# Substitutions in a minibinder against the chaperone SycE

The target was the type III secretion chaperone SycE from Criblamydiaceae.

Target sequence: MNAQQDIKKIFHDLMTQKQGQVFLCSKDMTLRVFDDGSKLSMSCPVYFGSNYLPASVRDAIKKNPPFGSQFSLKTYFIVDEEHYRIFLNYIGSTEELTNMKFFRLMKEFEFMVEEWRIFLDEHDKQDLIYIWKNR

Starting binder: EVVFEFEIDLDSGESIIYNKGDLLISLEDRKIRIYYNGELKKEESLENLESLDVDEIVAKIFELLDSIEELEDIFPNPIIIFVRKKR

Here is the predicted structure of the unmutated complex.
Amino acid sequence: MNAQQDIKKIFHDLMTQKQGQVFLCSKDMTLRVFDDGSKLSMSCPVYFGSNYLPASVRDAIKKNPPFGSQFSLKTYFIVDEEHYRIFLNYIGSTEELTNMKFFRLMKEFEFMVEEWRIFLDEHDKQDLIYIWKNR
Amino acid sequence: EVVFEFEIDLDSGESIIYNKGDLLISLEDRKIRIYYNGELKKEESLENLESLDVDEIVAKIFELLDSIEELEDIFPNPIIIFVRKKR
Repeated sequence: MNAQQDIKKIFHDLMTQKQGQVFLCSKDMTLRVFDDGSKLSMSCPVYFGSNYLPASVRDAIKKNPPFGSQFSLKTYFIVDEEHYRIFLNYIGSTEELTNMKFFRLMKEFEFMVEEWRIFLDEHDKQDLIYIWKNR
Repeated sequence: EVVFEFEIDLDSGESIIYNKGDLLISLEDRKIRIYYNGELKKEESLENLESLDVDEIVAKIFELLDSIEELEDIFPNPIIIFVRKKR
């Protein structure tokens, strides 16, 4: 089975239920449809801390996105301070959303997630180098 | 550019949202309020706030922002939400 066929089935199933969620293990992504089928959300982790969230990472999510302005989906971060995790989230309307538009939407969101992951990882490494150097 | 920050206390559903530039968003007394240039532009009461999760609250905030004609494409950057989990 190819990925586009799997995504098509997932989208159909979610839209039929009008409320529900599914975890896409291969993408580490949670998809959710809510508000009587009118809203779609996508959520991916972008940072995993071990026992704290570094200041450099907390500051990095406040900066300009590490990608061009052409990728301007409405997104938000959830910072789970108790579990030292940061998630990138998208919410949008399901109105006029076709299988093809959904596939493009997912691809755009995945790109944003990957760019944020790289960016935050780079900042995390800078903190480690700084601490080591000052010993 | 403008980064919007707010904190949601999942126990009470209340938060204080930073005003970065012209925009202030608050959730207080079970109401979402949106101020632009110091003027109240939108206010909506949230019935069943205790049953709403973060996604549902954020979706409502985005809907209210979209209904304000003075605010076009105001979110080039993500909103930052801080979640505190109860034990």

All structures and changes in binding were computed predictions, not laboratory measurements.

## The binder's strand 6 and helix 1

After D66E, F75Y, I80K and F82Y, the binder was predicted to bind more loosely than the reference, the best design so far and initially the starting one. No reliable complex emerged. Binder Ile80 had packed against target Ile61 and Lys62, so a lysine there may have added repulsion at a nonpolar contact, although the other substitutions could have contributed.

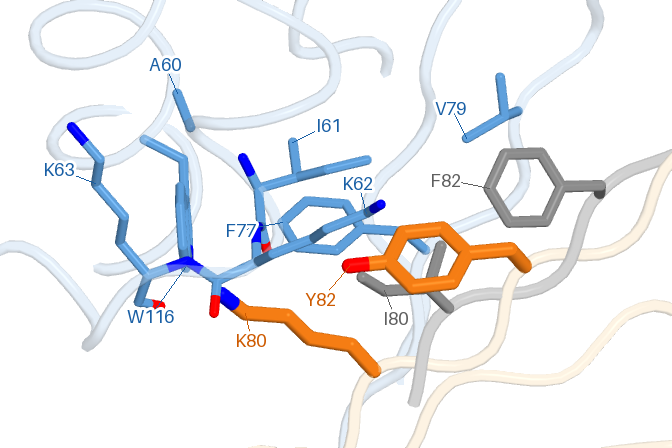
I80K and F82Y overlaid on the reference pose near target Ile61, Lys62 and Val79, with old side chains gray, new ones orange and target residues blue. The close-ups each come from a single predicted structure, whose polar contacts are dashed; a bond that most other predictions lack is treated as absent in the text.

With A59Q and E63P, the binder was predicted to hold the target far less tightly, and its placement became uncertain. Binder Ala59 had rested on target Phe34 and Ile91, while binder Glu63 formed a salt bridge with target Lys39. Proline lacks both that charge and a backbone NH, and may have disrupted helix 1.

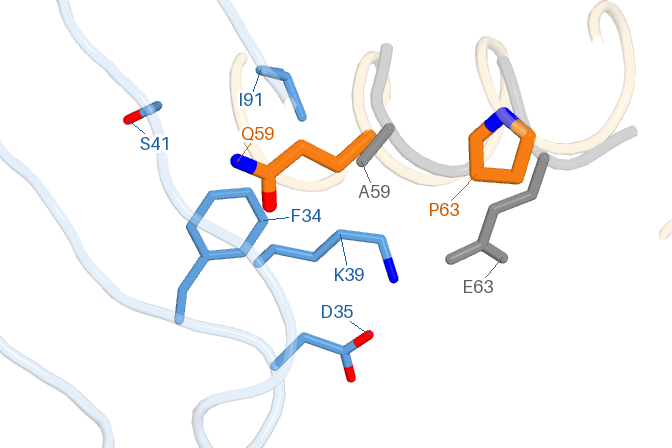
A59Q and E63P overlaid on the reference pose near target Phe34, Lys39 and Ile91.

The pair D55Q and I81D underperformed the reference in prediction, giving no dependable pose. Binder Asp55 had paired with target Arg32 and hydrogen-bonded to target Tyr76. Binder Ile81 packed on that same tyrosine while its backbone bonded to target Phe77 and Val79. Either neutralizing Asp55 or putting a charge into this strand pairing could have been costly.

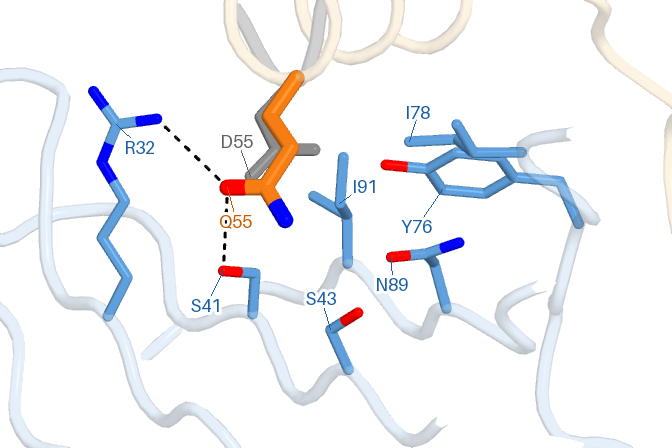
D55Q beside target Arg32, Tyr76 and Ile91.

Predicted binding by the V54L, N77R, I81V and F82Y mutant resembled that of the reference. Binder Leu54, Val81 and Tyr82 kept their predecessors' packing on target Ile78, Tyr76 and Val79, respectively, as suits conservative changes. Binder Arg77 only brushed target Thr75, whereas the asparagine had rested on target Pro65. The reference was retained.

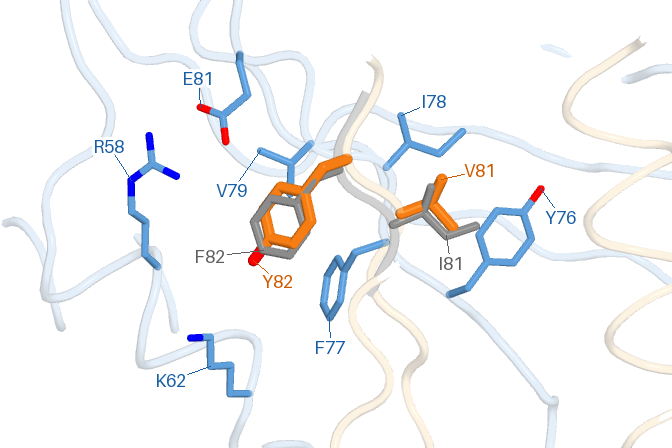
I81V and F82Y beside target Tyr76, Phe77 and Val79.

## The charged rim and neighboring packing

After E63D, D66Q, P78Q and K85H, the binder was expected to bind much as before, so none was kept. Binder Asp63 preserved the salt bridge to target Lys39, but Gln66 lost the one to target Lys74, suggesting that the latter was dispensable. Binder Gln78 still packed on target Trp116, exchanging the proline's contacts with target Thr75 and Phe77 for Lys62.

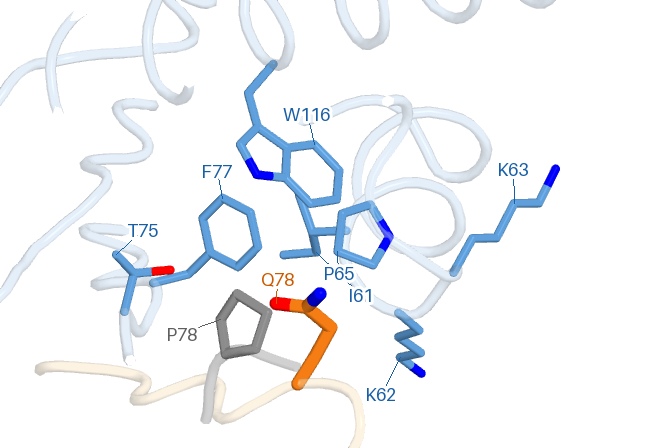
P78Q among target Lys62, Thr75, Phe77 and Trp116.

With V58I and E63D, the modelled binder appeared to bind about as tightly, and the reference stood. Binder Ile58 covered target Tyr76 and Ile91 as valine had. The shorter Asp63 still reached target Lys39 without crowding the like-charged target Asp35. Elsewhere, binder residues 81 and 82 lost some packing, which may have offset any benefit.

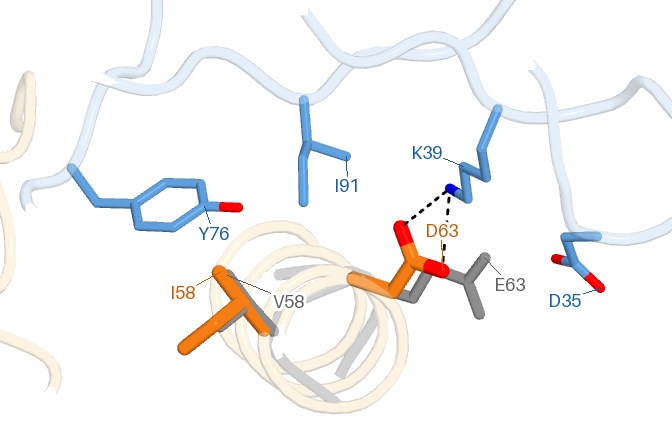
V58I and E63D near target Asp35, Lys39, Tyr76 and Ile91.

The set E5R, F62N, E63D and V83A fell below the reference in predicted binding and could not be placed reliably. E5R reversed the charge of a salt bridge partner of target Lys62. F62N removed a ring that lay against target Lys74 and Tyr76, and V83A trimmed a contact with target Ile78. Each was a plausible cause, whereas E63D had been tolerated before.

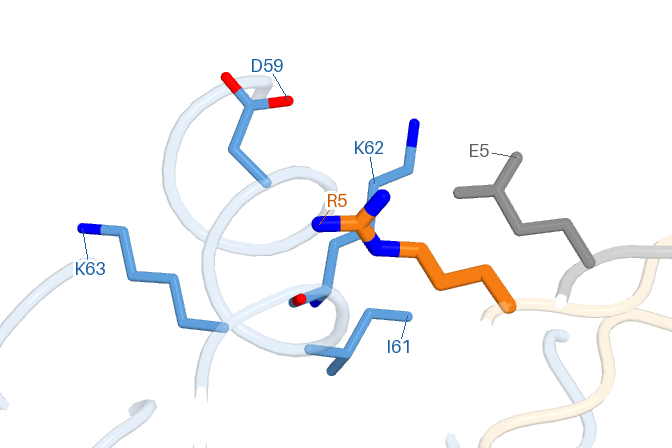
E5R overlaid on the reference pose near target Asp59 and Lys62.

Computed binding by the A59Y, E63Q, I79W and I81V mutant was close to that of the reference, although the pose shifted. Binder Tyr59 left target Phe34 for Lys39 and Gly92 while keeping Ile91, and binder Gln63 had no lasting partner. Binder Trp79 packed on target Lys63, Asn64 and Pro65, and the Val81 backbone moved its bonds to target Thr75 and Phe77. New packing perhaps balanced lost salt bridges; nothing was carried forward.

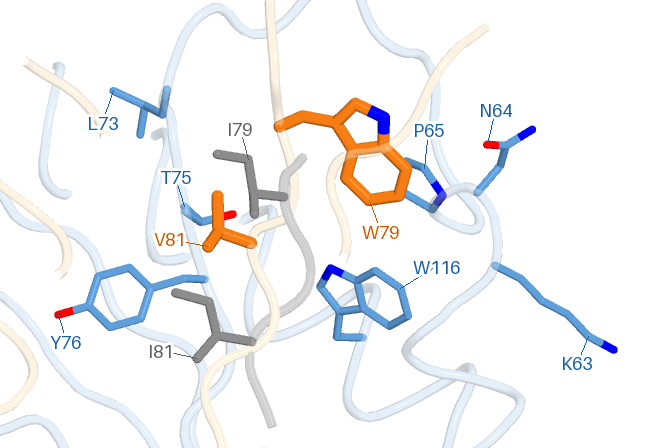
I79W and I81V near target Lys63, Pro65 and Thr75, with the old binder overlaid on the new pose.

## Around target Lys62 and Arg32

After V3F, E5H, I80K and K85I, the binder was predicted to bind more loosely, with no trustworthy pose. Binder Val3, Glu5 and Ile80 had all touched target Lys62. Replacing the acid and introducing a lysine probably made this patch less welcoming to a positive side chain.

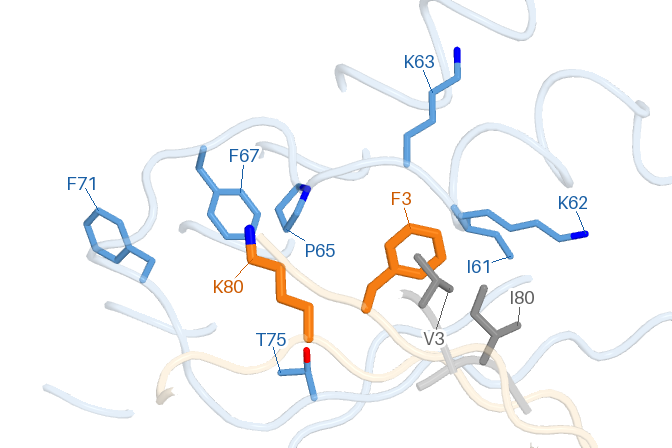
I80K and V3F overlaid on the reference pose near target Ile61, Lys62 and Lys63.

With D55L and N77D, the binder appeared in the prediction to bind less tightly and had no well-defined placement. Leucine could replace neither binder Asp55's salt bridge to target Arg32 nor its hydrogen bond to target Tyr76. Together with the D55Q mutant, this suggested that the carboxylate mattered, although changing binder Asn77, beside target Pro65, may also have hurt.

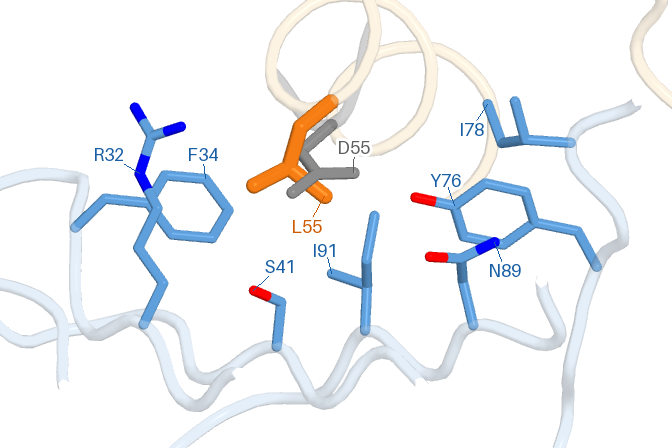
D55L beside target Arg32, Phe34 and Tyr76.

The substitutions V3A and V54M roughly matched the reference in prediction and were not kept. Binder Ala3 still touched target Lys62, while Met54 only grazed target Ile78, where valine had packed. Binder Asp55 gained a hydrogen bond to target Ser41. Neither substituted position seemed to demand a close fit.

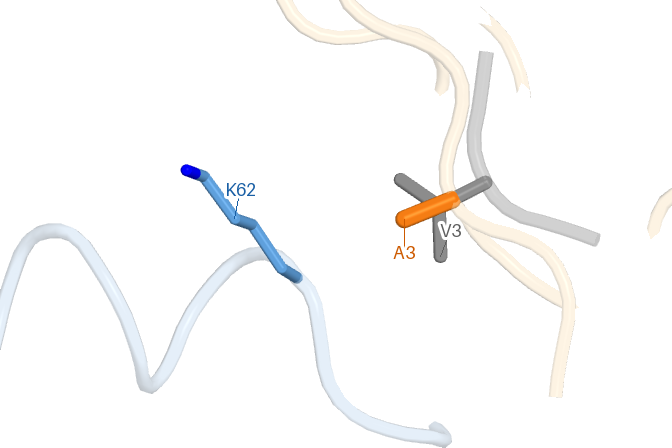
V3A beside target Lys62.

## The surface around target Tyr76 and Val79

Predicted binding by the N48G, P76D, I81V and F82Y mutant surpassed that of the reference, which it replaced. Binder Gly48 and Asp76 made no lasting target contacts, and Val81 and Tyr82 kept the old ones. Binder Phe75, Pro78 and Ile79 gained packing on target Lys74, Lys62 and Tyr76, respectively, although some hydrogen bonds disappeared. Since I81V and F82Y had appeared in a neutral mutant, the loop substitutions may have helped seat the strand, but none was tested alone.

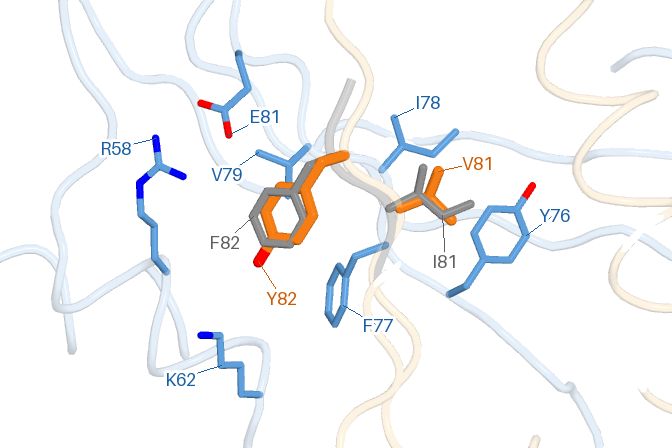
I81V and F82Y beside target Tyr76, Val79 and Glu81.

After E1G and I80D, the binder was expected to bind far more loosely than this new reference, and its position was unresolved. Binder Glu1 had only skimmed target Lys62 and Asn64, making the loss of Ile80's packing the likelier cause. Mutants with either charge at position 80 had now fared poorly, pointing to a need for nonpolar surface.

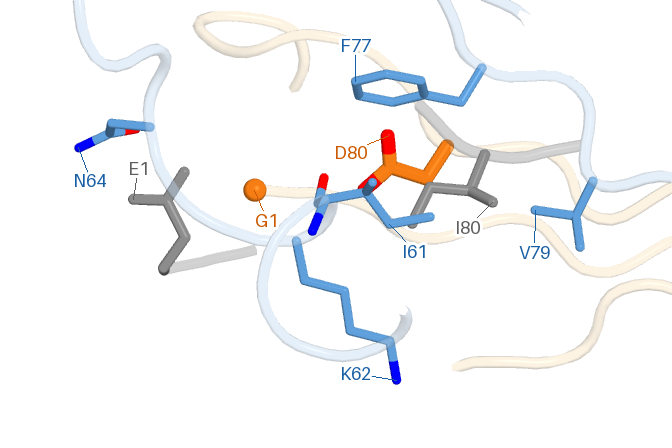
I80D and E1G overlaid on the reference pose near target Ile61, Lys62 and Asn64.

With N19D and V58I, the binder was predicted to bind far more tightly, and both entered the reference. Binder Ile58 reached target Ile78 as well as Tyr76 and Ile91, so its extra carbon may have filled this hydrophobic patch better. Binder residue 19 had no stable target contact before or after. However, V58I had been in a neutral mutant earlier, so the gain may have depended on N19D or on the altered background.

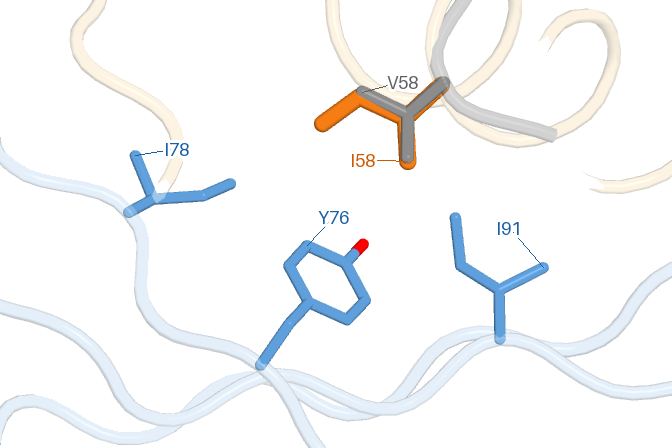
V58I against target Tyr76, Ile78 and Ile91.

The pair Y82Q and R87S greatly underperformed the reference in prediction. Binder Gln82 still touched target Val79, and Ser87 gave up only a glancing contact with target His83. Binder Ile80 lost its packing on target Phe77, but other contacts formed. An aromatic ring may have supported the strand better, though the contacts did not explain so large a drop.

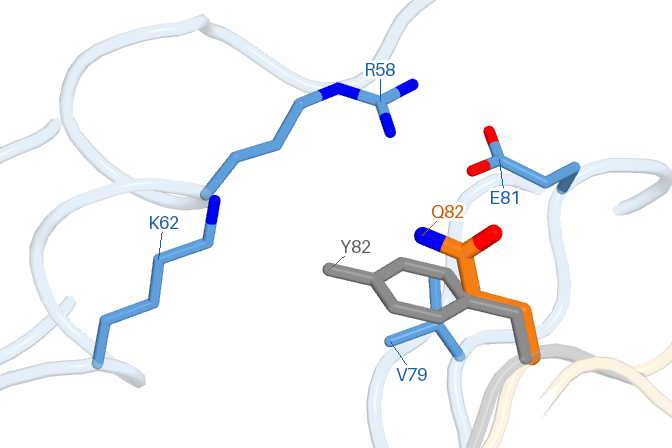
Y82Q near target Arg58, Val79 and Glu81.

## The two flanks of the interface

Predicted binding by the E63D and I80N mutant trailed that of the reference by a wide margin. Binder Asp63 again kept its salt bridge to target Lys39. Binder Asn80, however, left target Ile61 and Lys62 and hydrogen-bonded to the backbone of target Lys63. The pose shifted, breaking backbone bonds from binder Ile79 and Val81 to target Phe77 and Val79, so Ile80 had probably helped hold the strand in place.

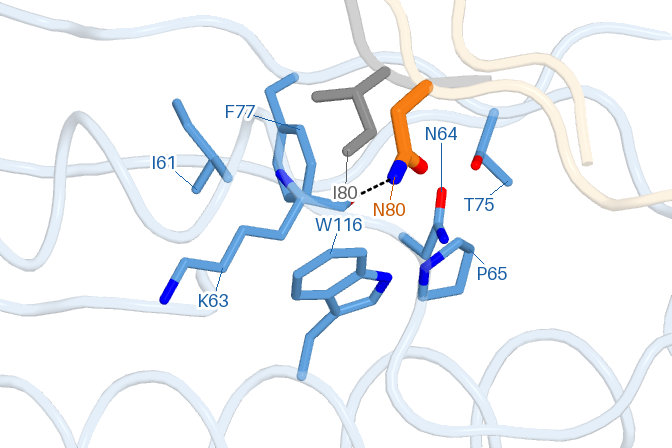
I80N near target Ile61, Lys63 and Phe77, with the old binder overlaid on the new pose.

After V3I, E56D, F75Q and R87M, the binder was predicted to bind much more loosely. Binder Ile3 still packed on target Lys62, and Asp56 retained target Arg32 and Phe34. Binder Gln75 made a backbone hydrogen bond to target Lys74, which the phenylalanine had grazed, and Met87 lost a faint touch on target His83. These small changes left the decline unexplained.

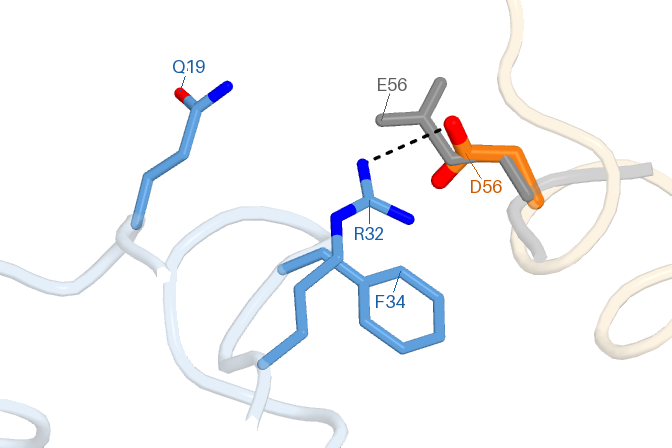
E56D beside target Gln19, Arg32 and Phe34.

With V54L and A59S, the modelled binder appeared to bind more tightly and became the reference. Binder Ser59 kept alanine's packing on target Phe34 and Ile91 and added a hydrogen bond to target Lys39, while binder Asp55 gained one to target Ser41. Binder Leu54 came just within reach of target Ile78. A small hydroxyl at this boundary between nonpolar and charged surface was a plausible benefit, though it was not isolated.

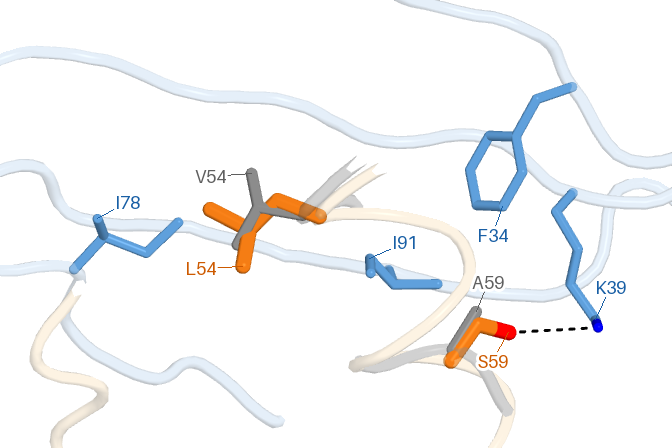
A59S and V54L near target Phe34, Lys39, Ile78 and Ile91.

The substitutions P78W and I80Y fell far short of the reference in predicted binding. Binder Trp78 moved from target Lys62 and Lys63 to Lys74, and binder Tyr80 abandoned target Ile61, Lys62 and Phe77 for Pro65. The pose shifted and the binder Val83 backbone paired with target Phe77, suggesting that the bulky rings had pushed the strand out of register.

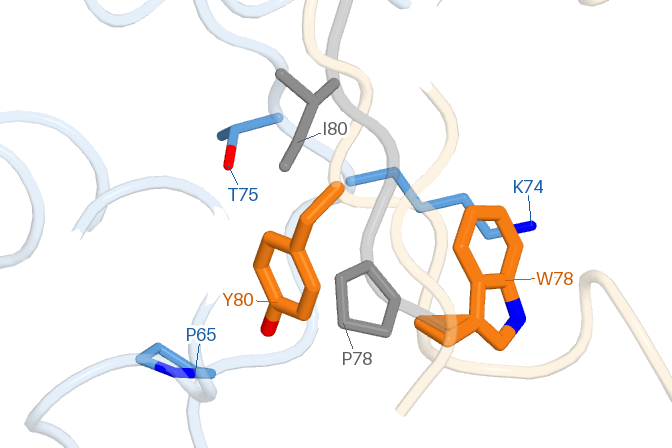
I80Y and P78W near target Pro65, Lys74 and Thr75, with the old binder overlaid on the new pose.

## What the target asks of a binder

The best design carried N19D, N48G, V54L, V58I, A59S, P76D, I81V and F82Y. Its interface was confidently modelled, and its predicted binding far exceeded that of the starting binder.

Final binder: EVVFEFEIDLDSGESIIYDKGDLLISLEDRKIRIYYNGELKKEESLEGLESLDLDEIISKIFELLDSIEELEDIFDNPIIVYVRKKR

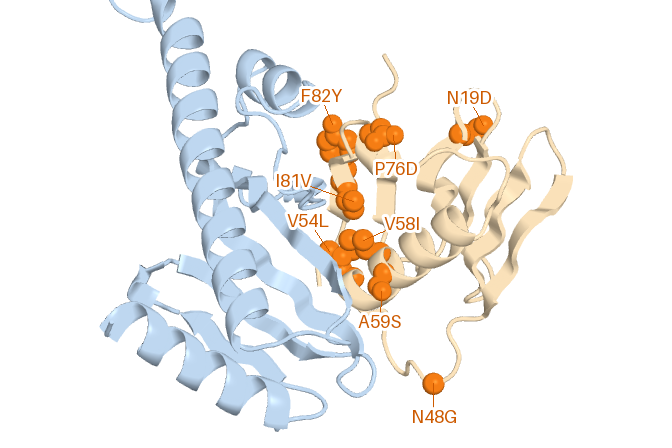
The final complex, with the target pale blue, the binder pale orange and side chains changed from the start as orange spheres.

The predictions favored a binder strand whose residues 79, 81 and 83 paired through the backbone with target Phe77 and Val79. Its preferred side chains were isoleucine at 80 against target Ile61, Lys62 and Phe77, a branched hydrophobic residue at 81 on target Tyr76, and an aromatic ring at 82 on target Val79.

On binder helix 1, they favored Ile58 and Phe62 over target Tyr76, and a small serine at 59 between target Phe34, Ile91 and Lys39. Binder acids faced the target's basic rim: Asp53 and Asp55 at Arg32, Glu5 at Lys62, Glu63 at Lys39 and Asp73 at Lys74. Binder positions 54, 63 and 66 tolerated some variation.

The predictions argued most consistently against charged, polar or bulky replacements for binder Ile80. They also disfavored mutants that removed the acid at binder position 5 or 55, put proline into helix 1, or lost the ring at 62 or 82. Because the substitutions came in groups, each of these preferences remained an inference.